Scientist: A phenylalanine sits in a loop near the end of our target, a Listeria transposase, at a site made of loops, helices and a little strand. The binder is a nanobody, numbered sequentially along its chain.

Target: MDIVTNKIVVEKYNFETILEENGQIENKIELEVHEVEPIGGNEELMAKGKFFKITIPFVLALEKFRVDGRISRIVQVKDYFGQFSELAIPDVEGLSNPLIDYIKRLTYDVTEIAFDEPGISLDFNANHKS

Starting nanobody: EVQLLESGGGLVQAGDSLRLSCAASGRTVVLLEIGWFRQAPGKEREFVAAIRFILGQTYYADSVKGRFTISRDNAKNTVYLQMNSLKPEDTAIYYCAANGYILLGDDFPPEQFQYWGQGTQVTVSS

The predicted pose of the binder on its target:
């Protein structure tokens, strides 16, 4: 499926050091999607496929810190006029993975600076509790 | 409206294999997490296996590790549970469940899942 993407926007990235363990925070990643139009309502571009804004809200509370935020991008799916939820899973993953990568990169850099040690590499593929 | 439909259940002998399928249809939400649960007569529903999309994570209950494999068919938006070396204690109704979000961690309580199928019976005779 042919996809045209715009730049990734970090709408919010909030970092907080955890000084004492509090409550239960569900570590959560979501995918929000809205159909959008290109700037200026260009009919020629809109005829080439639907535009979507995809947003990944996240909350990650780990041992020493919490991060939360929102990262988004606008994409055009060429020759596609259906709902985003009807796209095949690999296409959704291809659109979403770069946003996940930004969460990892931001967290690595911020924790490196905040703790004055090598940054923390988030590993969403690992089971941290045996 | 999201609808999950399980298929592939049946009656088999111990040591046999079965493959269950979970097909999602009528999706108004992008599903990010799909799992399998099972419920034997007189017991509570228990976690079997799960797959998290966009993160590529798979998880298995200890009782099925090495015997069961969860996978997906990218072309059909279908999730499979391949069950090998079946035992009589695997006899249960198997349910597919799904979320439009991912809760990180390795604990999959049934009450945290948004969508459920109707179940498919798997019976393993000795």
């Amino acid at each position: 499926m042919d996809i045209v993407t715009n730049k990734i926007v970090v709408e919010k990235y909030n970092f907080e050091t955890i000084l004492e363990e509090n409550g239960q925070i569900e570590n959560k990643i979501e995918l929000e999607v809205h159909e959008v139009e290109p700037i200026g309502g260009n009919e020629e571009l809109m005829a080439k496929g639907k535009f979507f804004k995809i947003t990944i809200p996240f909350v990650l509370a780990l041992e020493k810190f919490r991060v939360d935020g929102r990262i988004s991008r606008i994409v055009q799916v060429k020759d596609y006029f259906g709902q985003f939820s009807e796209l095949a899973i690999p296409d959704v993953e291809g659109l979403s993975n770069p946003l996940i990568d930004y969460i990892k990169r931001l967290t690595y850099d911020v924790t490196e600076i905040a703790f004055d040690e090598p940054g923390i590499s988030l590993d969403f593929n690992a089971n941290h509790k045996s | 409206e999201v609808q999950l439909l399980e298929s592939g259940g049946g009656l088999v002998q111990a040591g046999d294999s079965l493959r269950l399928s979970c097909a999602a249809s009528g999706r108004t939400v992008v599903l990010l997490e799909i799992g399998w649960f099972r419920q034997a007569p007189g017991k509570e529903r228990e976690f079997v296996a799960a797959i998290r999309f966009i993160l590529g994570q798979t998880y298995y209950a200890d009782s099925v590790k090495g015997r069961f494999t969860i996978s997906r068919d990218n072309a059909k938006n279908t999730v499979y549970l391949q069950m090998n070396s079946l035992k009589p204690e695997d006899t249960a109704i198997y349910y597919c469940a799904a979320n439009g979000y991912i809760l990180l961690g390795d604990d999959f309580p049934p009450e945290q899942f948004q969508y459920w199928g109707q179940g498919t019976q798997v019976t393993v005779s000795s």

Colleague: That is the target's F124. All structures and binding effects here come from computation, with nothing measured.

Scientist: The first trial is I102->T in the binder's CDR3, where isoleucine makes a backbone-to-backbone hydrogen bond with target I29. Is it likely to gain or lose affinity?

Colleague: It is predicted to lose affinity, and no reliable pose emerges. Threonine has the same backbone groups, so isoleucine's side chain may help position the loop. The starting sequence remains the working design.

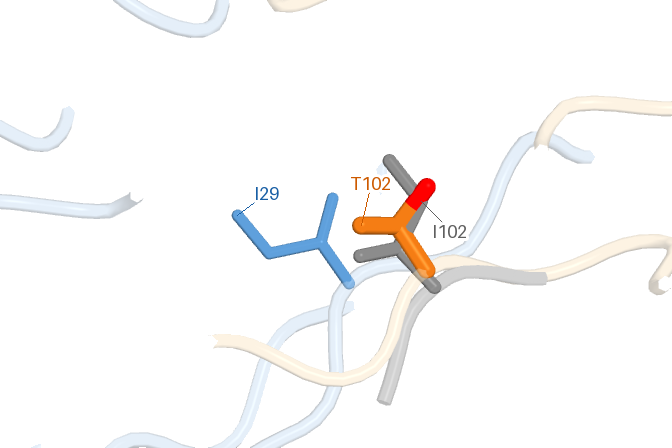
Close-up of I102->T near target I29, with the old side chain gray, the new one orange and target residues blue. Only one of the repeated predictions is pictured each time, with dashes for its possible hydrogen bonds; the text follows the consensus of the predictions, so the two can differ.

Scientist: G105->T changes a CDR3 glycine with no consistent target contact. Is this a weaker or stronger partner?

Colleague: Stronger, the prediction says, and it joins the working design. Threonine only grazes target A126. Binder Q57 gains a hydrogen bond to the target's D123 backbone, while binder Q57 and Y59 stop packing against target N125 and N127, respectively. Replacing a flexible glycine may settle the loop.

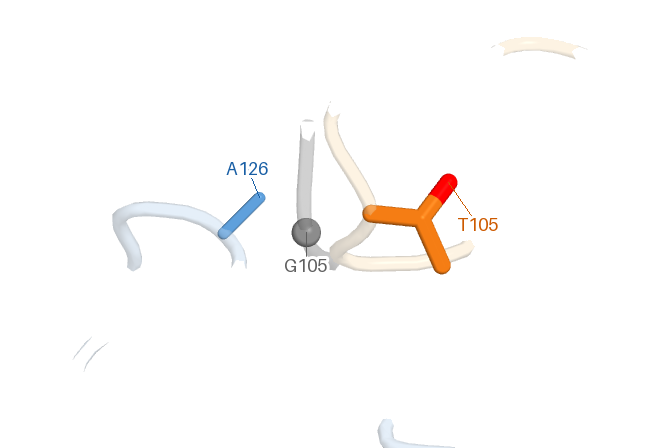
G105->T beside target A126.

Scientist: In CDR2, F53 rests against target I89 and E93. Would the binder bind better or worse after F53->Y?

Colleague: Neither; predicted binding is similar, so phenylalanine stays. Tyrosine keeps the I89 contact but loses E93, and its hydroxyl finds no partner on the target.

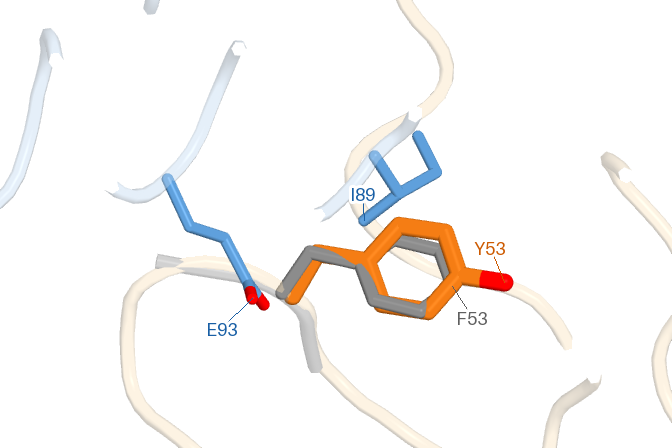
F53->Y with target I89 and E93.

Scientist: I102->V shortens the residue whose backbone pairs with target I29. Does affinity rise or fall?

Colleague: It is expected to fall, and the binder has no convincing placement. Valine is nonpolar and branched like isoleucine, so those properties alone seem insufficient. We keep isoleucine.

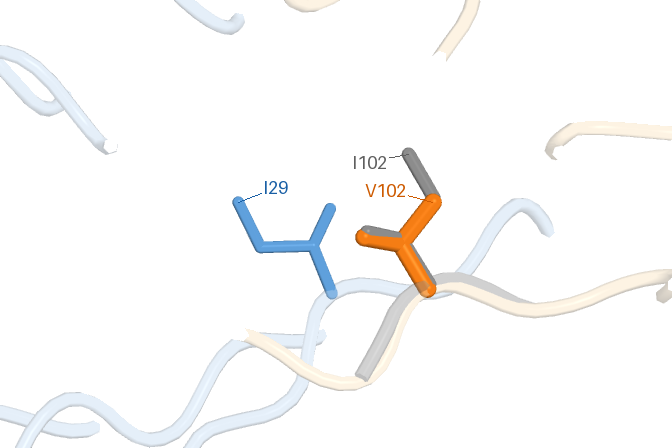
I102->V near target I29.

Scientist: L32->K replaces a CDR1 leucine lying against target E30 and L31. Does that make a weaker or stronger partner?

Colleague: Much weaker in the model, with no dependable pose, so leucine stays. A lysine beside a glutamate looks attractive, but giving up the nonpolar fit against L31 probably costs more than the charge could return.

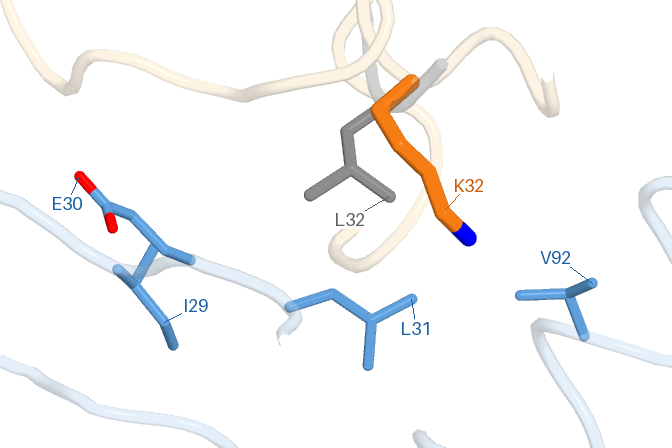
L32->K with target I29, E30, L31 and V92.

Scientist: Also in CDR1, V30 contacts target L31, F84 and S85. Is binding better or worse after V30->F?

Colleague: About the same, as computed, and valine is retained. The ring keeps target S85 but trades L31 and F84 for I89 and V92, while binder F53 loses target E93. One hydrophobic patch seems to substitute for another.

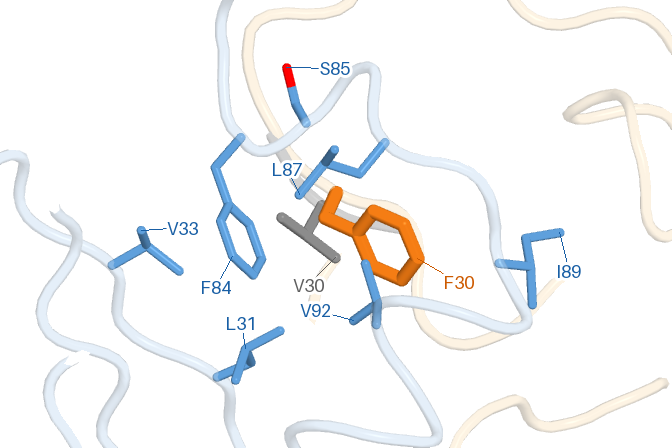
V30->F among target L31, F84, S85, I89 and V92.

Scientist: L32->S puts a small polar residue where leucine meets target E30 and L31. Is affinity gained or lost?

Colleague: A large loss is predicted, again without a trustworthy pose, so the change is dropped. Serine is uncharged, which suggests the trouble with lysine goes beyond charge to the missing leucine.

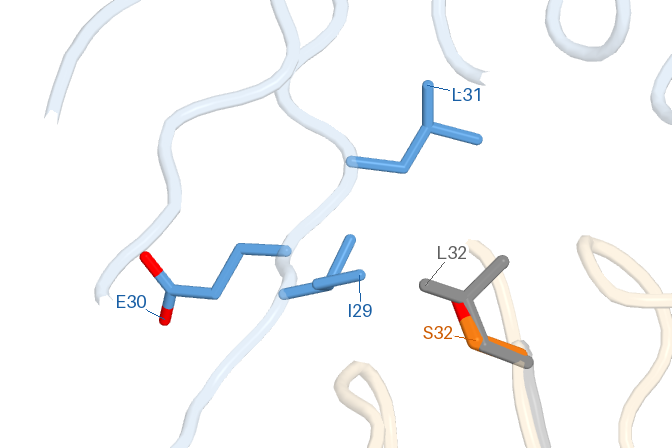
L32->S with target I29, E30 and L31.

Scientist: Y101->F removes the hydroxyl from a CDR3 ring that leans on target K28. Weaker partner or stronger?

Colleague: Stronger, by prediction, and the working design takes it. The ring still leans on K28, so the contacts don't explain the gain. Perhaps a less polar ring suits the hydrocarbon stretch of the lysine.

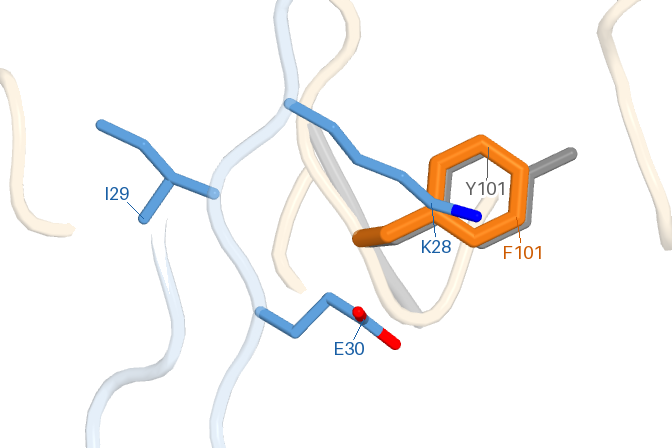
Y101->F with target K28, I29 and E30.

Scientist: Binder L103 sits against target E26 and K28. Would it bind better or worse after L103->F?

Colleague: Worse, according to the model, so leucine remains. Phenylalanine touches the same two residues, leaving the cause unclear. A rigid ring may adapt less well to these long, flexible side chains.

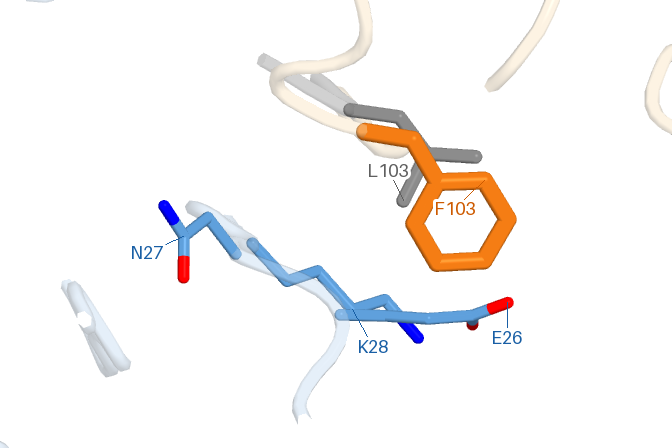
L103->F with target E26, N27 and K28.

Scientist: This trial pairs R27->Q with T28->L in CDR1. The arginine packs against target S85 and forms two hydrogen bonds with it, while the threonine just brushes it. What happens to affinity?

Colleague: It is predicted to drop, and neither change is kept. Glutamine holds no consistent contact, leucine only skims target Q83 and S85, and binder D106 picks up target A126. Losing arginine's hydrogen bonds is a plausible cause, though the two changes can't be separated.

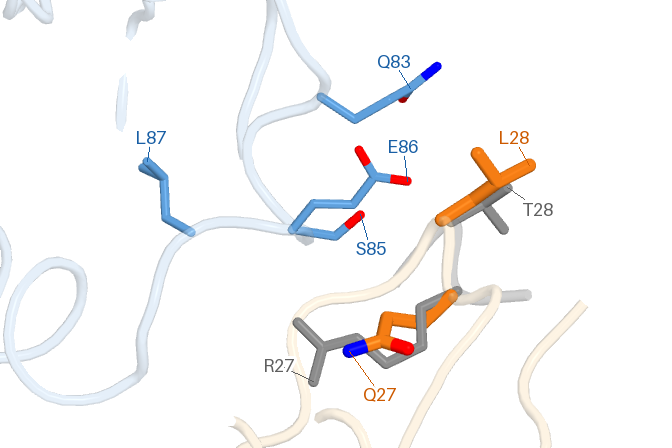
R27->Q and T28->L with target Q83, S85, E86 and L87.

Scientist: F101->I swaps the ring on target K28 for a branched chain. Is that a stronger or weaker partner?

Colleague: Weaker, as modelled, so phenylalanine stays. Isoleucine contacts target E30 instead of K28. Binder R27, R72 and N74 also lose their packing on target S85, I89 and P90, respectively. A flat ring seems to matter here, beyond simple hydrophobicity.

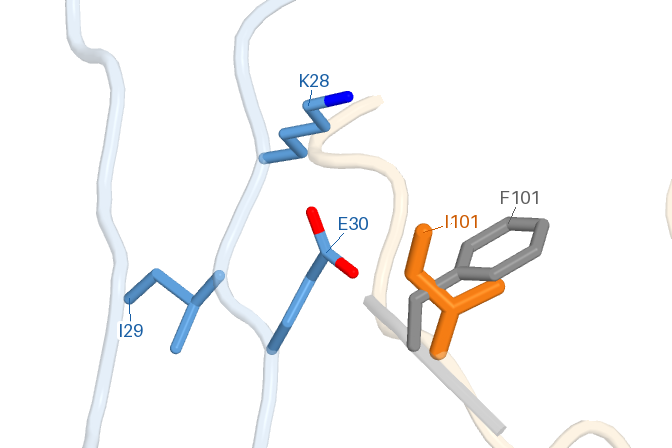
F101->I with target K28, I29 and E30.

Scientist: What about L32->P, at the leucine touching target E30 and L31? Better binding or worse?

Colleague: Far worse is the prediction, with no settled pose, and the change is discarded. Proline is nonpolar, but it lacks leucine's reach and may also distort the backbone.

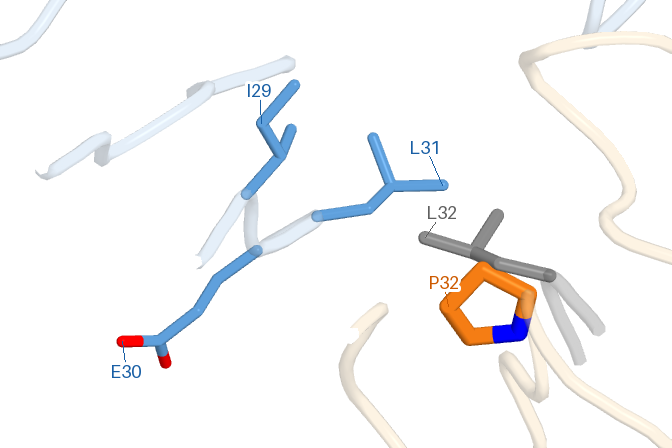
L32->P with target I29, E30 and L31.

Scientist: I102->L comes together with D106->Q. The isoleucine's backbone bonds to target I29, and the aspartate lies against target N127. Is affinity likely to go up or down?

Colleague: Down, the model suggests, so both are set aside. Leucine keeps the backbone bond and adds packing on I29, while glutamine contacts target A126 and hydrogen-bonds to N127 through its backbone. However, binder R27, L32 and R72 lose packing on target S85, E30 and I89, respectively. Local gains may come at the expense of the overall fit, and neither change can be blamed alone.

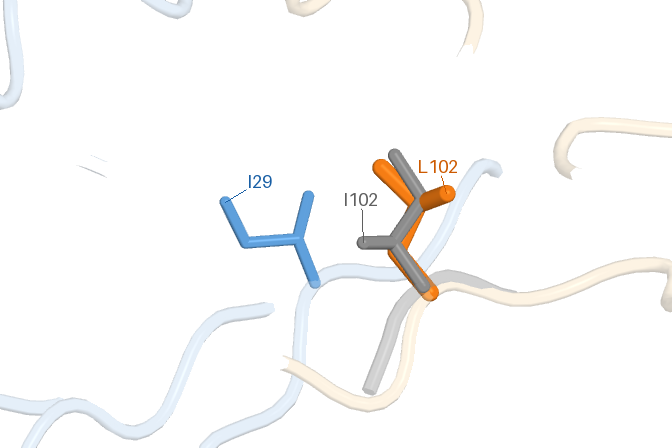
I102->L near target I29.

Scientist: V30->I adds one carbon to the valine against target L31, F84 and S85. Is the variant a weaker or stronger partner?

Colleague: It is predicted to be weaker, and valine stays. Isoleucine keeps all three contacts, but binder R27 loses its packing on target S85 and its hydrogen bond to that residue's backbone. Size alone can't explain this, since phenylalanine is tolerated. Perhaps isoleucine crowds the original spot, whereas the ring points elsewhere.

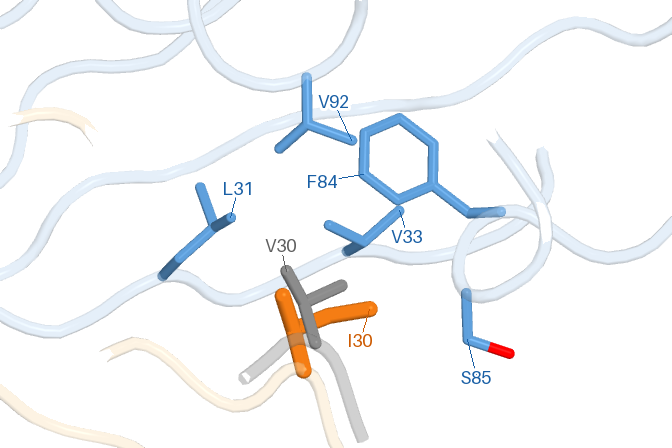
V30->I among target L31, V33, F84, S85 and V92.

Scientist: Take L32->D with Y59->N. The leucine contacts target E30 and L31, and in the working design the CDR2 tyrosine hydrogen-bonds to target N125. Would binding be better or worse?

Colleague: Much worse, computationally, with no credible pose, so neither is adopted. Aspartate removes nonpolar bulk and puts a negative charge near target E30. That fits the other replacements of binder L32, but Y59->N may contribute too.

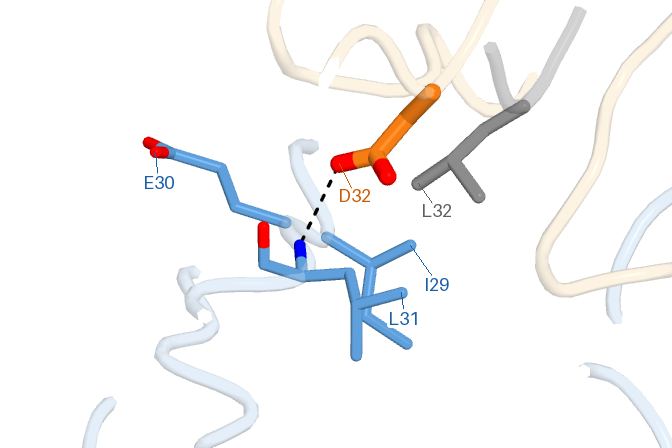
L32->D with target I29, E30 and L31.

Scientist: L55->S changes a CDR2 leucine nestled among target I29, I100 and F124. Does it gain or lose affinity?

Colleague: The predicted loss is large and no reliable pose is found, so we keep leucine. Those three target residues form a hydrophobic cluster, which a small polar serine probably cannot fill.

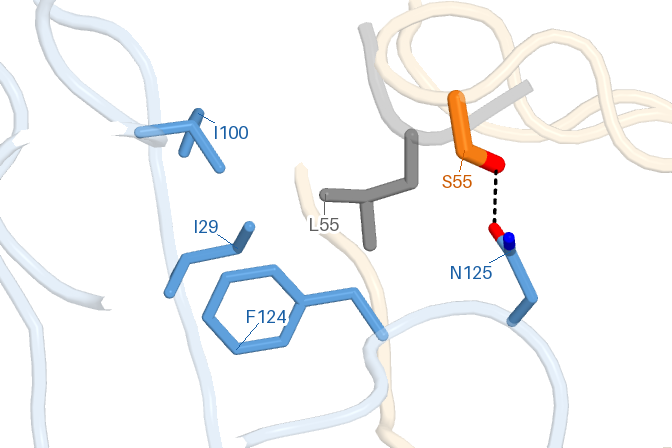
L55->S with target I29, I100, F124 and N125.

Scientist: F53->H is combined with D106->T. The phenylalanine touches target I89, and the aspartate touches target N127. Is this a weaker or stronger partner?

Colleague: Stronger, the model indicates, and both enter the working design. Histidine and threonine keep those same contacts, while binder L32 loses target E30, so contacts don't account for the gain. Removing a negative charge near an acidic target might help, but D106->Q does so too in a pair that fares worse. Neither change can take the credit alone.

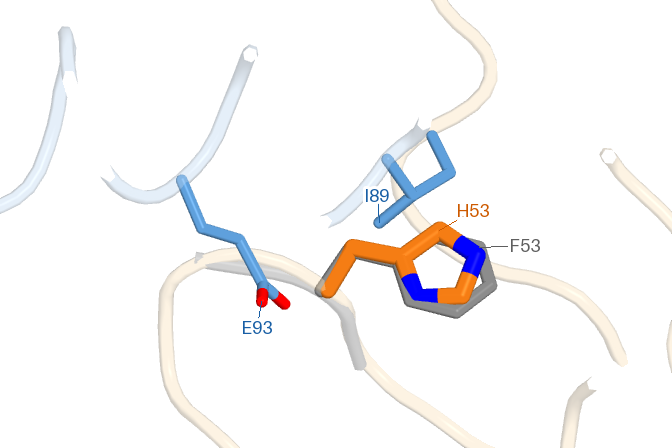
F53->H with target I89 and E93.

Scientist: Which design comes out best overall?

Colleague: The one carrying F53->H, Y101->F, G105->T and D106->T. It is predicted to bind far better than the start, with moderate confidence in the modelled interface.

Final nanobody: EVQLLESGGGLVQAGDSLRLSCAASGRTVVLLEIGWFRQAPGKEREFVAAIRHILGQTYYADSVKGRFTISRDNAKNTVYLQMNSLKPEDTAIYYCAANGFILLTTDFPPEQFQYWGQGTQVTVSS

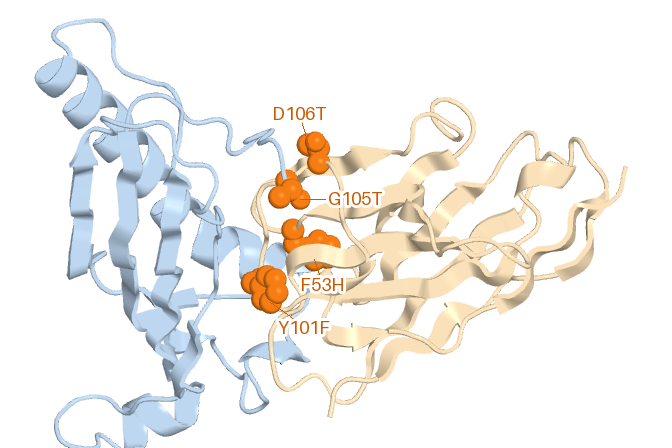
The whole final complex, with the target pale blue, the binder pale orange and side chains that differ from the start as orange spheres.

Scientist: So what does this target want from a binder?

Colleague: The predictions favor leucine at binder position 32 against target L31, and at 55 against target I100 and F124. In CDR3, binder I102 and L104 pair their backbones with target I29 and N27. The preferred side chains there are phenylalanine at 101, isoleucine at 102, leucine at 103 and threonine at 105.

On the helical side, the predictions favor keeping binder R27, which hydrogen-bonds to target S85 and in the final model forms a salt bridge with target E86. Binder I54 and R72 engage target E93, and binder Q57 bonds to the backbone of target D123 and F124, though no trial tests these three. Binder position 53 accepts several rings against target I89, with histidine favored in combination with T106, and position 30 takes valine or phenylalanine.

The changes to avoid in the binder are polar residues or proline at 32, serine at 55, shorter side chains at 102, a phenyl ring at 103, and isoleucine at 30 or 101.